Q: The target is an ArsR family DNA-binding transcriptional regulator from Bradyrhizobium.

Target sequence: MVDTDIFKALADPTRRKVFEKLAGGSLNASALRDGLEISQPAMSQHLAVLRAAGLVREQRQGRFVNYEVDPDGIASIGTWLARYRAYWPKRIEALSDLLKDMDQ

Starting nanobody sequence: QVQLQESGGGLVQAGGSLRLSCTTSGFISKIYYLSWFRQAPGEEREFVGRISTSDDNTRYADSVKGRFTISRDNAKNTFYLQMNSLKTEDTAVYYCAALNRRTMVFYWGQGTQVTVSS

Structure prediction before any mutation:
Amino acid sequence: MVDTDIFKALADPTRRKVFEKLAGGSLNASALRDGLEISQPAMSQHLAVLRAAGLVREQRQGRFVNYEVDPDGIASIGTWLARYRAYWPKRIEALSDLLKDMDQ
Amino acid sequence: QVQLQESGGGLVQAGGSLRLSCTTSGFISKIYYLSWFRQAPGEEREFVGRISTSDDNTRYADSVKGRFTISRDNAKNTFYLQMNSLKTEDTAVYYCAALNRRTMVFYWGQGTQVTVSS
């Protein structure tokens, strides 16, 4: 099932970068801001959107909060891509480029 | 802009139940998600759950799945958090929040205190 919420959440370039950083491993909010030149309130808002959309989840370790990619969000993207398997490997490059460059 | 008002917070014994309400007003047709977050002292605000205004689909944090339920009443512009089987770790200030469909920015309520005693 394609979740329209996921595409809306990832339409913002900053949220895509945040998601991509988390694909490399669990990080706290301060580490996520590194290199993104956004304020702490802006990062908090982006994380709230990603959490509500099911792309990111919190992982609490005592008083510290880390973020990680939510497997359910990835599964939804994978399911959507699988519907177009007949176009792999010819047309999936354009789709991969679209997902990679999703800024609009 | 969207205005949000929480109610229903209070003191409850562990194992008990509590229902929070959030009344929304303003540009309600522009709301994408109606959400609950919570914040314990000294911690960052934690996602609890949300309901999508398009299809009433719900999503919950793992820590509350099976115990908490979100519902809404469009006629009253109100949505609810039903909290069952409460634990002391559920103690927090609970915020309702509305995600604007166009800007993708959350608007926040002022919060209501929930205290779960052992």

A: All structures and binding effects here are model predictions, so experiments might show something different.

Q: Numbering each chain sequentially, the first design carries F106T in the nanobody's CDR3 loop. How does it fare?

A: Predicted binding is reduced. Threonine offers much less nonpolar surface than phenylalanine, which may matter, but neither version is placed reliably on the target, so no contact explains the result. The starting nanobody remains the parent sequence, the one on which the next design is built.

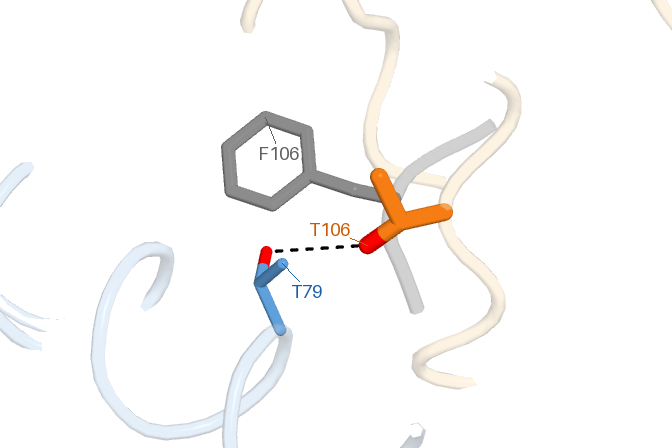
F106T near target Thr79, with the old binder laid onto the new pose, the old side chain in gray, the new one in orange and target residues in blue. These views use one predicted model apiece and draw its polar contacts as dashes; the text counts only contacts that most of the models share.

Q: What about R59Y in CDR2 together with M104L in CDR3?

A: The pair is predicted to be harmful and is not kept. It removes a positive charge and swaps a flexible side chain for a branched one. The binding mode stays uncertain, and the two effects cannot be separated.

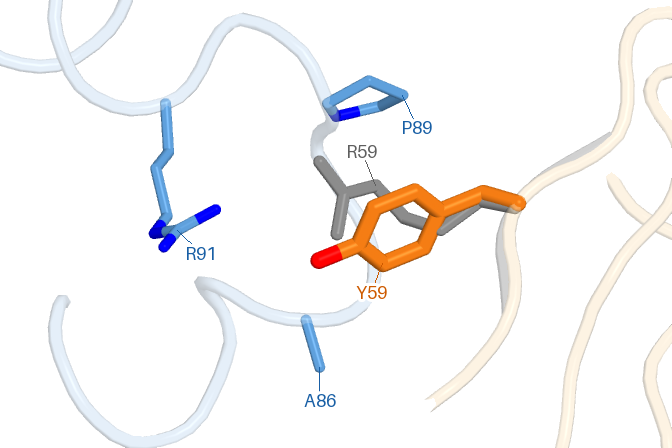
R59Y with target Ala86, Pro89 and Arg91, the old binder laid onto the new pose.

Q: And M104Y by itself?

A: This mutation is predicted to destabilize the complex, so the binder keeps Met104. Tyrosine is bulkier and more rigid than methionine, but there is no dependable structure to show whether that is the cause.

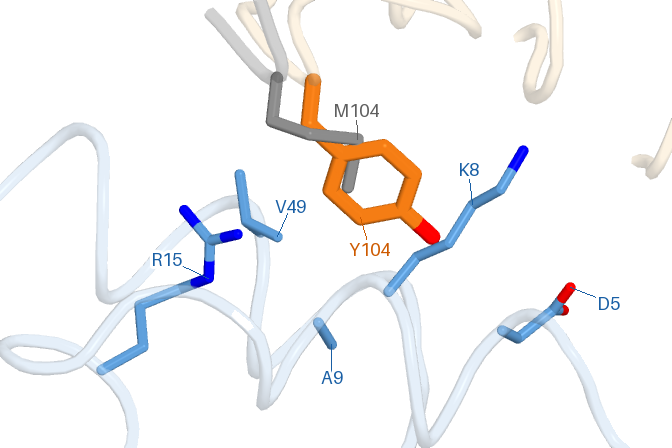
M104Y with target Asp5, Lys8, Ala9, Arg15 and Val49.

Q: What does R101Y do in the same loop?

A: It reduces predicted binding, and the parent sequence stands. Contacts are again unresolved, so all that can be said is that trading this positive charge for an aromatic ring does not help.

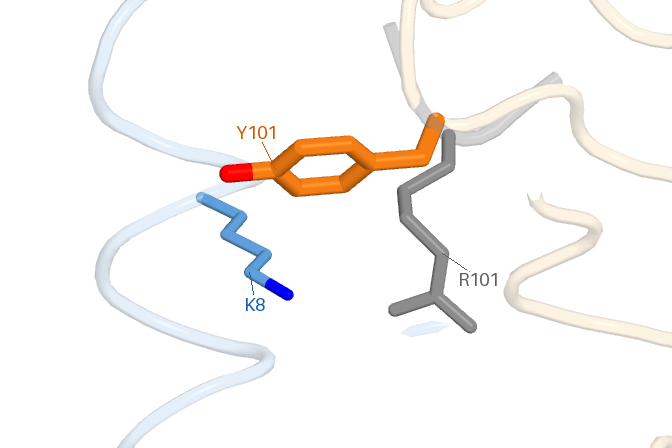
R101Y with target Lys8.

Q: How does M104F compare with the parent sequence?

A: Predicted binding is essentially unchanged, and Met104 stays. Phenylalanine is tyrosine without the hydroxyl, which suggests that the position tolerates a ring better than a polar tip. The nanobody's placement is still too uncertain to confirm that.

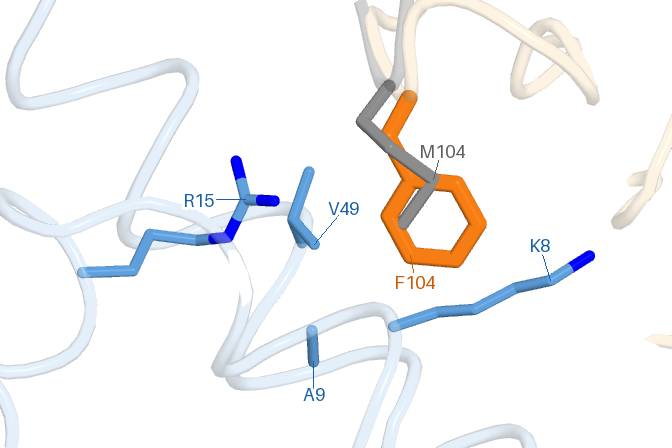
M104F with target Lys8, Ala9, Arg15 and Val49.

Q: What happens with Y33F, in CDR1?

A: Predicted binding is improved, and this design becomes the parent sequence. With Tyr33 the nanobody has no well-defined position, whereas now it settles onto the target, with Phe33 against target Asp5, Ala52 and Ala53. Alanine side chains cannot hydrogen bond, so removing the hydroxyl plausibly avoids burying a polar group without a partner.

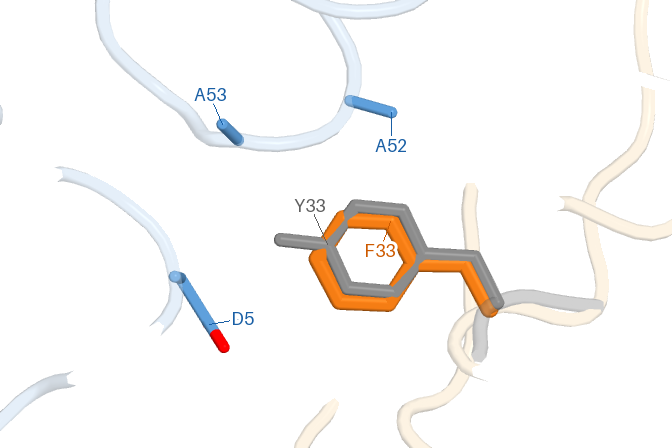
Y33F with target Asp5, Ala52 and Ala53.

Q: And F33L at that same position?

A: It is predicted to destabilize the complex greatly, and the modelled placement becomes uncertain again. Leucine is also hydrophobic, but it probably cannot cover target Asp5, Ala52 and Ala53 as the larger, flat ring does. Phe33 is retained.

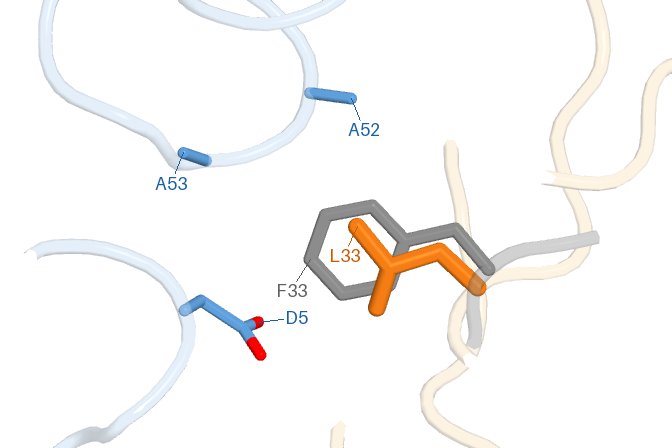
F33L with target Asp5, Ala52 and Ala53.

Q: What comes of combining R101I and F106Y in CDR3?

A: Predicted binding is sharply reduced, so neither is kept. In the parent sequence, the backbone of Arg101 hydrogen bonds to target Lys8, and Phe106 rests on target Ala48 and Val49. The new design has no reliable binding mode, and this comparison cannot assign the loss to either mutation.

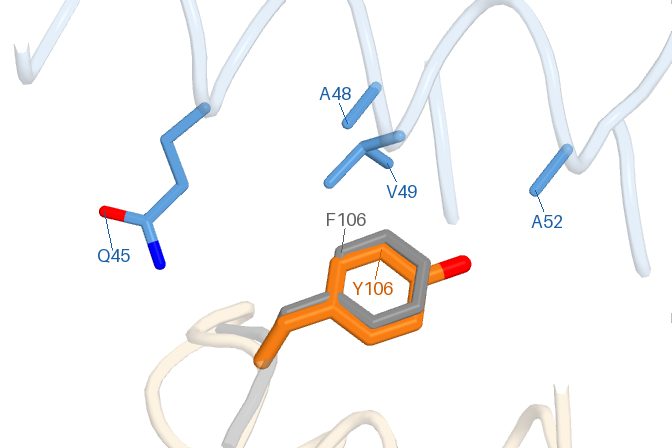
F106Y with target Gln45, Ala48, Val49 and Ala52.

Q: How does R59H turn out?

A: It is predicted to be very harmful, and Arg59 stays. That arginine lies against target Gly54 and forms a salt bridge with target Asp70, while the histidine design has no clear placement. Histidine is shorter and mostly neutral, so it likely lacks both the reach and the charge for that pairing.

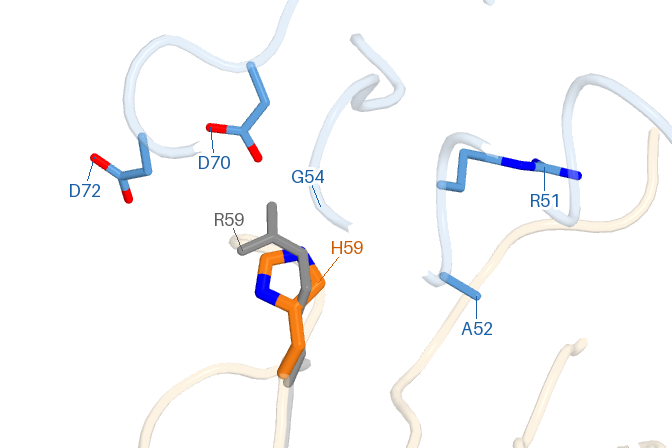
R59H with target Arg51, Ala52, Gly54, Asp70 and Asp72.

Q: What about S52R, also in CDR2?

A: Predicted binding is greatly improved. The binder's Ser52 makes no consistent contact, but Arg52 forms salt bridges with target Asp3 and Asp5 and lies against Asp5. A long, positive side chain seems well matched to this acidic stretch near the target's N-terminus. The parent sequence now carries Y33F and S52R.

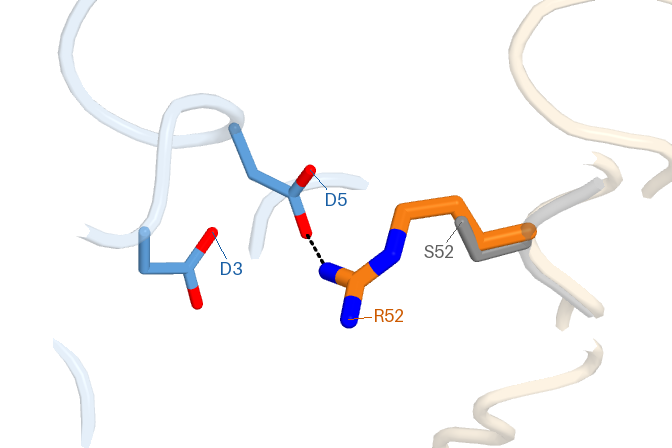
S52R with target Asp3 and Asp5.

Q: What is the effect of Y32D in CDR1?

A: It is predicted to destabilize the complex severely and is dropped. Tyr32 hydrogen bonds to both the backbone and the side chain of target Asp5, and it nestles against target Asp5 and Lys8. With aspartate, the binding mode is no longer well defined. Losing the ring and bringing a negative charge toward Asp5 could both contribute.

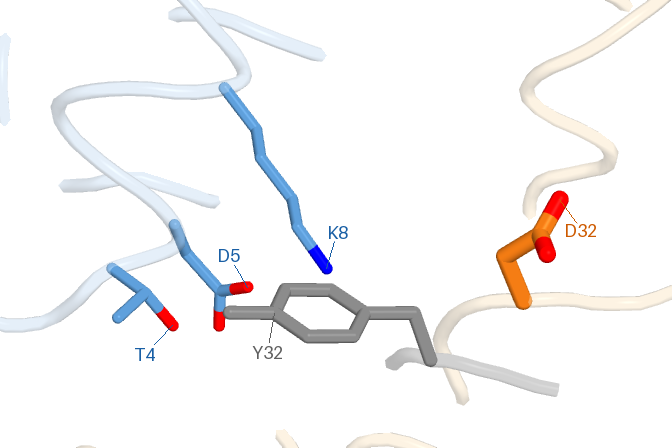
Y32D with target Thr4, Asp5 and Lys8.

Q: And R59K together with R101G?

A: Predicted binding is much reduced, so the parent sequence stands. Lys59 still touches target Gly54, but it loses arginine's salt bridge to target Asp70 and its hydrogen bond to the backbone of target Arg51. It instead sits near the positive charge of Arg51. Gly101 preserves the backbone hydrogen bond to target Lys8, while the binder's Arg45 loses its backbone hydrogen bond to Arg51. These changes suggest that lysine is a poor stand-in for arginine, though glycine may also loosen CDR3.

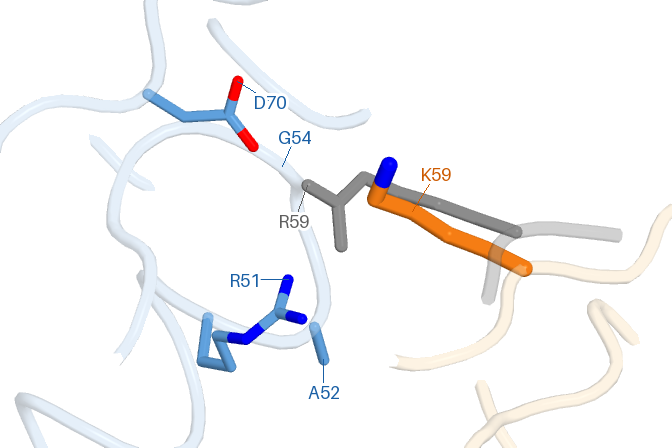
R59K with target Arg51, Ala52, Gly54 and Asp70.

Q: How about R50L with R52Y, both in CDR2?

A: Together they are predicted to be very harmful, and both arginines stay. Arg50 forms a salt bridge with target Asp5, touches target Ala52 and hydrogen bonds to that alanine's backbone. The binder's Arg52 pairs with target Asp3 and Asp5. The new design cannot be placed with confidence, probably because neutral side chains leave those acids without partners. Each mutation's share is unknown.

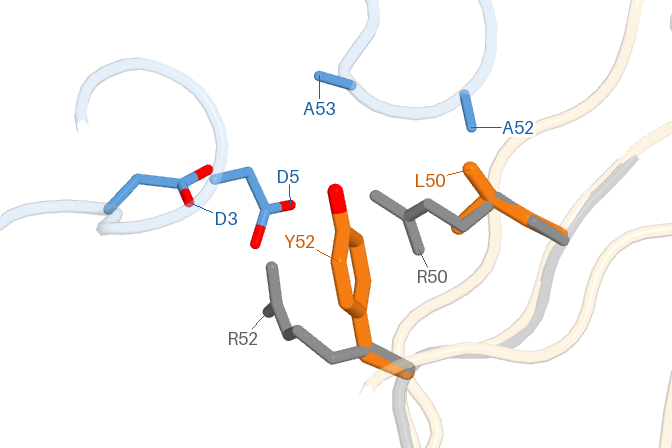
R50L and R52Y with target Asp3, Asp5, Ala52 and Ala53, the variant laid onto the earlier design's pose.

Q: What does F106Y do alone?

A: It is predicted to be harmless, but brings no clear gain, so the parent sequence keeps Phe106. Either residue makes a backbone hydrogen bond to target Gln45 and covers target Ala48 and Val49. Tyrosine gives up a contact with target Ala52, apparently at little cost.

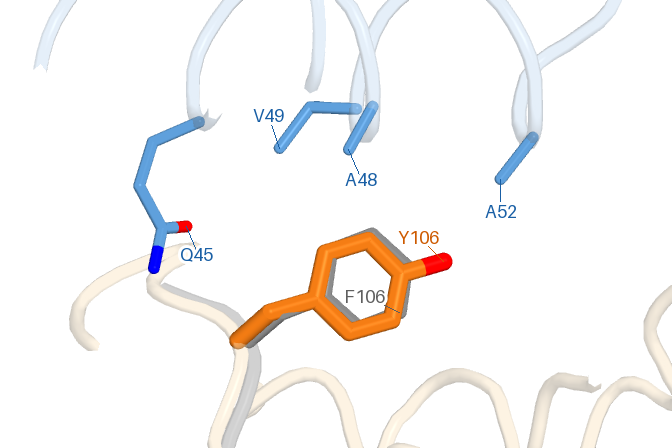
F106Y with target Gln45, Ala48, Val49 and Ala52.

Q: And Y32H?

A: Predicted binding is strongly reduced, and the nanobody's placement becomes uncertain. Histidine is aromatic and can hydrogen bond, but it is probably too short to reproduce tyrosine's bonds to target Asp5 and its fit against target Lys8. Since a mostly neutral replacement also fares badly, charge is unlikely to be the only issue at this position. Tyr32 stays.

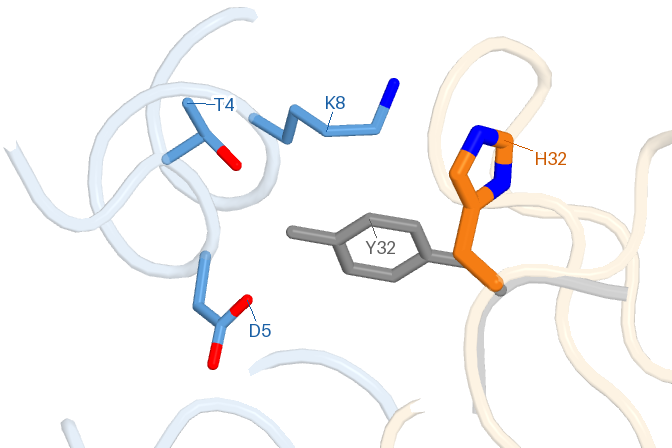
Y32H with target Thr4, Asp5 and Lys8, the variant laid onto the earlier design's pose.

Q: What happens when R101D is paired with F106Y?

A: The pair is predicted to stabilize the complex, and both mutations join the parent sequence. Asp101 keeps the backbone hydrogen bond that Arg101 makes to target Lys8 and adds a salt bridge with that lysine. Tyr106 retains the contacts with target Gln45, Ala48 and Val49, again without Ala52. Because F106Y alone makes little difference, the gain probably comes from the charge reversal, although the two could also cooperate.

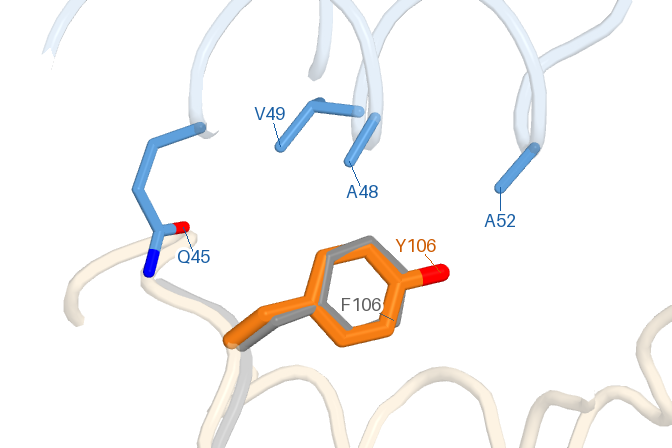
F106Y, made alongside R101D, with target Gln45, Ala48, Val49 and Ala52.

Q: How does R59E fare?

A: Predicted binding is reduced, so Arg59 is kept. Glu59 has no lasting contact with the target, giving up both the packing against Gly54 and the salt bridge with Asp70, which it would be expected to repel. The backbone hydrogen bond from the binder's Arg45 to target Arg51 also disappears.

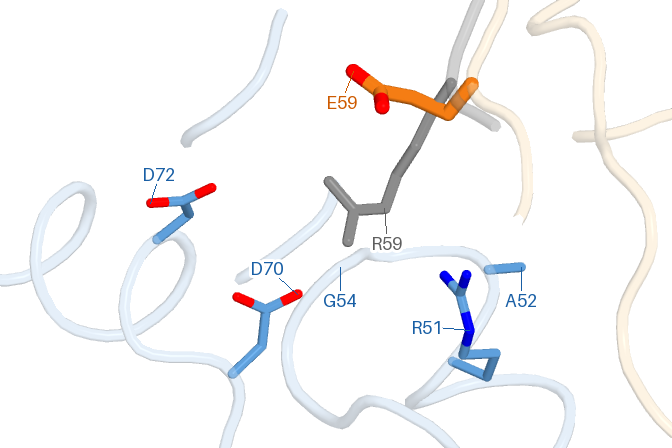
R59E with target Arg51, Ala52, Gly54, Asp70 and Asp72.

Q: Which design ranks highest overall?

A: The one carrying Y33F, S52R, R101D and F106Y. Its predicted binding is greatly improved over the starting nanobody, and its interface is modelled with confidence.

Its sequence is: QVQLQESGGGLVQAGGSLRLSCTTSGFISKIYFLSWFRQAPGEEREFVGRIRTSDDNTRYADSVKGRFTISRDNAKNTFYLQMNSLKTEDTAVYYCAALNDRTMVYYWGQGTQVTVSS

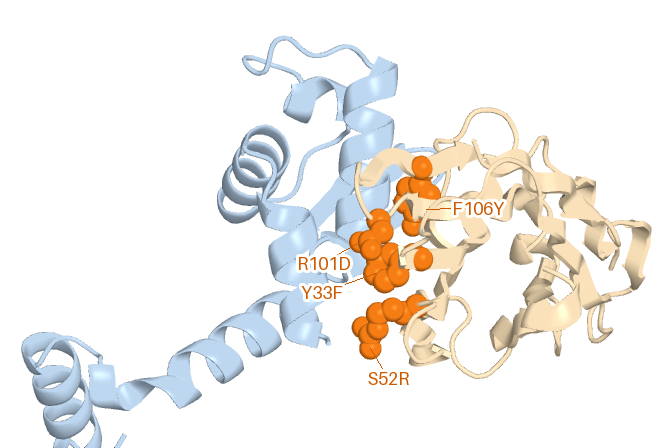
The whole final complex, with the target in pale blue, the binder in pale orange and the side chains that differ from the start as orange spheres.

Q: So what does this target want from a binder?

A: The predictions favor surrounding target Asp5 with complementary side chains. The binder's Tyr32 supplies hydrogen bonds, and Arg50 and Arg52 supply salt bridges. In the final complex Arg52 also touches target Met1, while its bridge to Asp3 is absent. Elsewhere the preferred charge follows the local partner: arginine at binder position 59 for target Asp70, and aspartate at 101 for target Lys8.

The small nonpolar residues on the target's helix favor aromatic rings. Phe33 covers target Ala52 and Ala53, and phenylalanine or tyrosine at 106 covers target Ala48 and Val49. The nanobody's framework adds Phe37, Phe47 and Trp108 along the same helix, plus salt bridges from Glu43 to target Arg60 and from Asp62 to target Arg57, although no mutation probes these.

The predictions argue against a hydroxyl or a smaller side chain at binder position 33, shorter replacements for Tyr32, threonine at 106, and tyrosine at 101 or 104. They also disfavor removing Arg50 and Arg52 together, and every design that replaces Arg59 ranks below its parent sequence.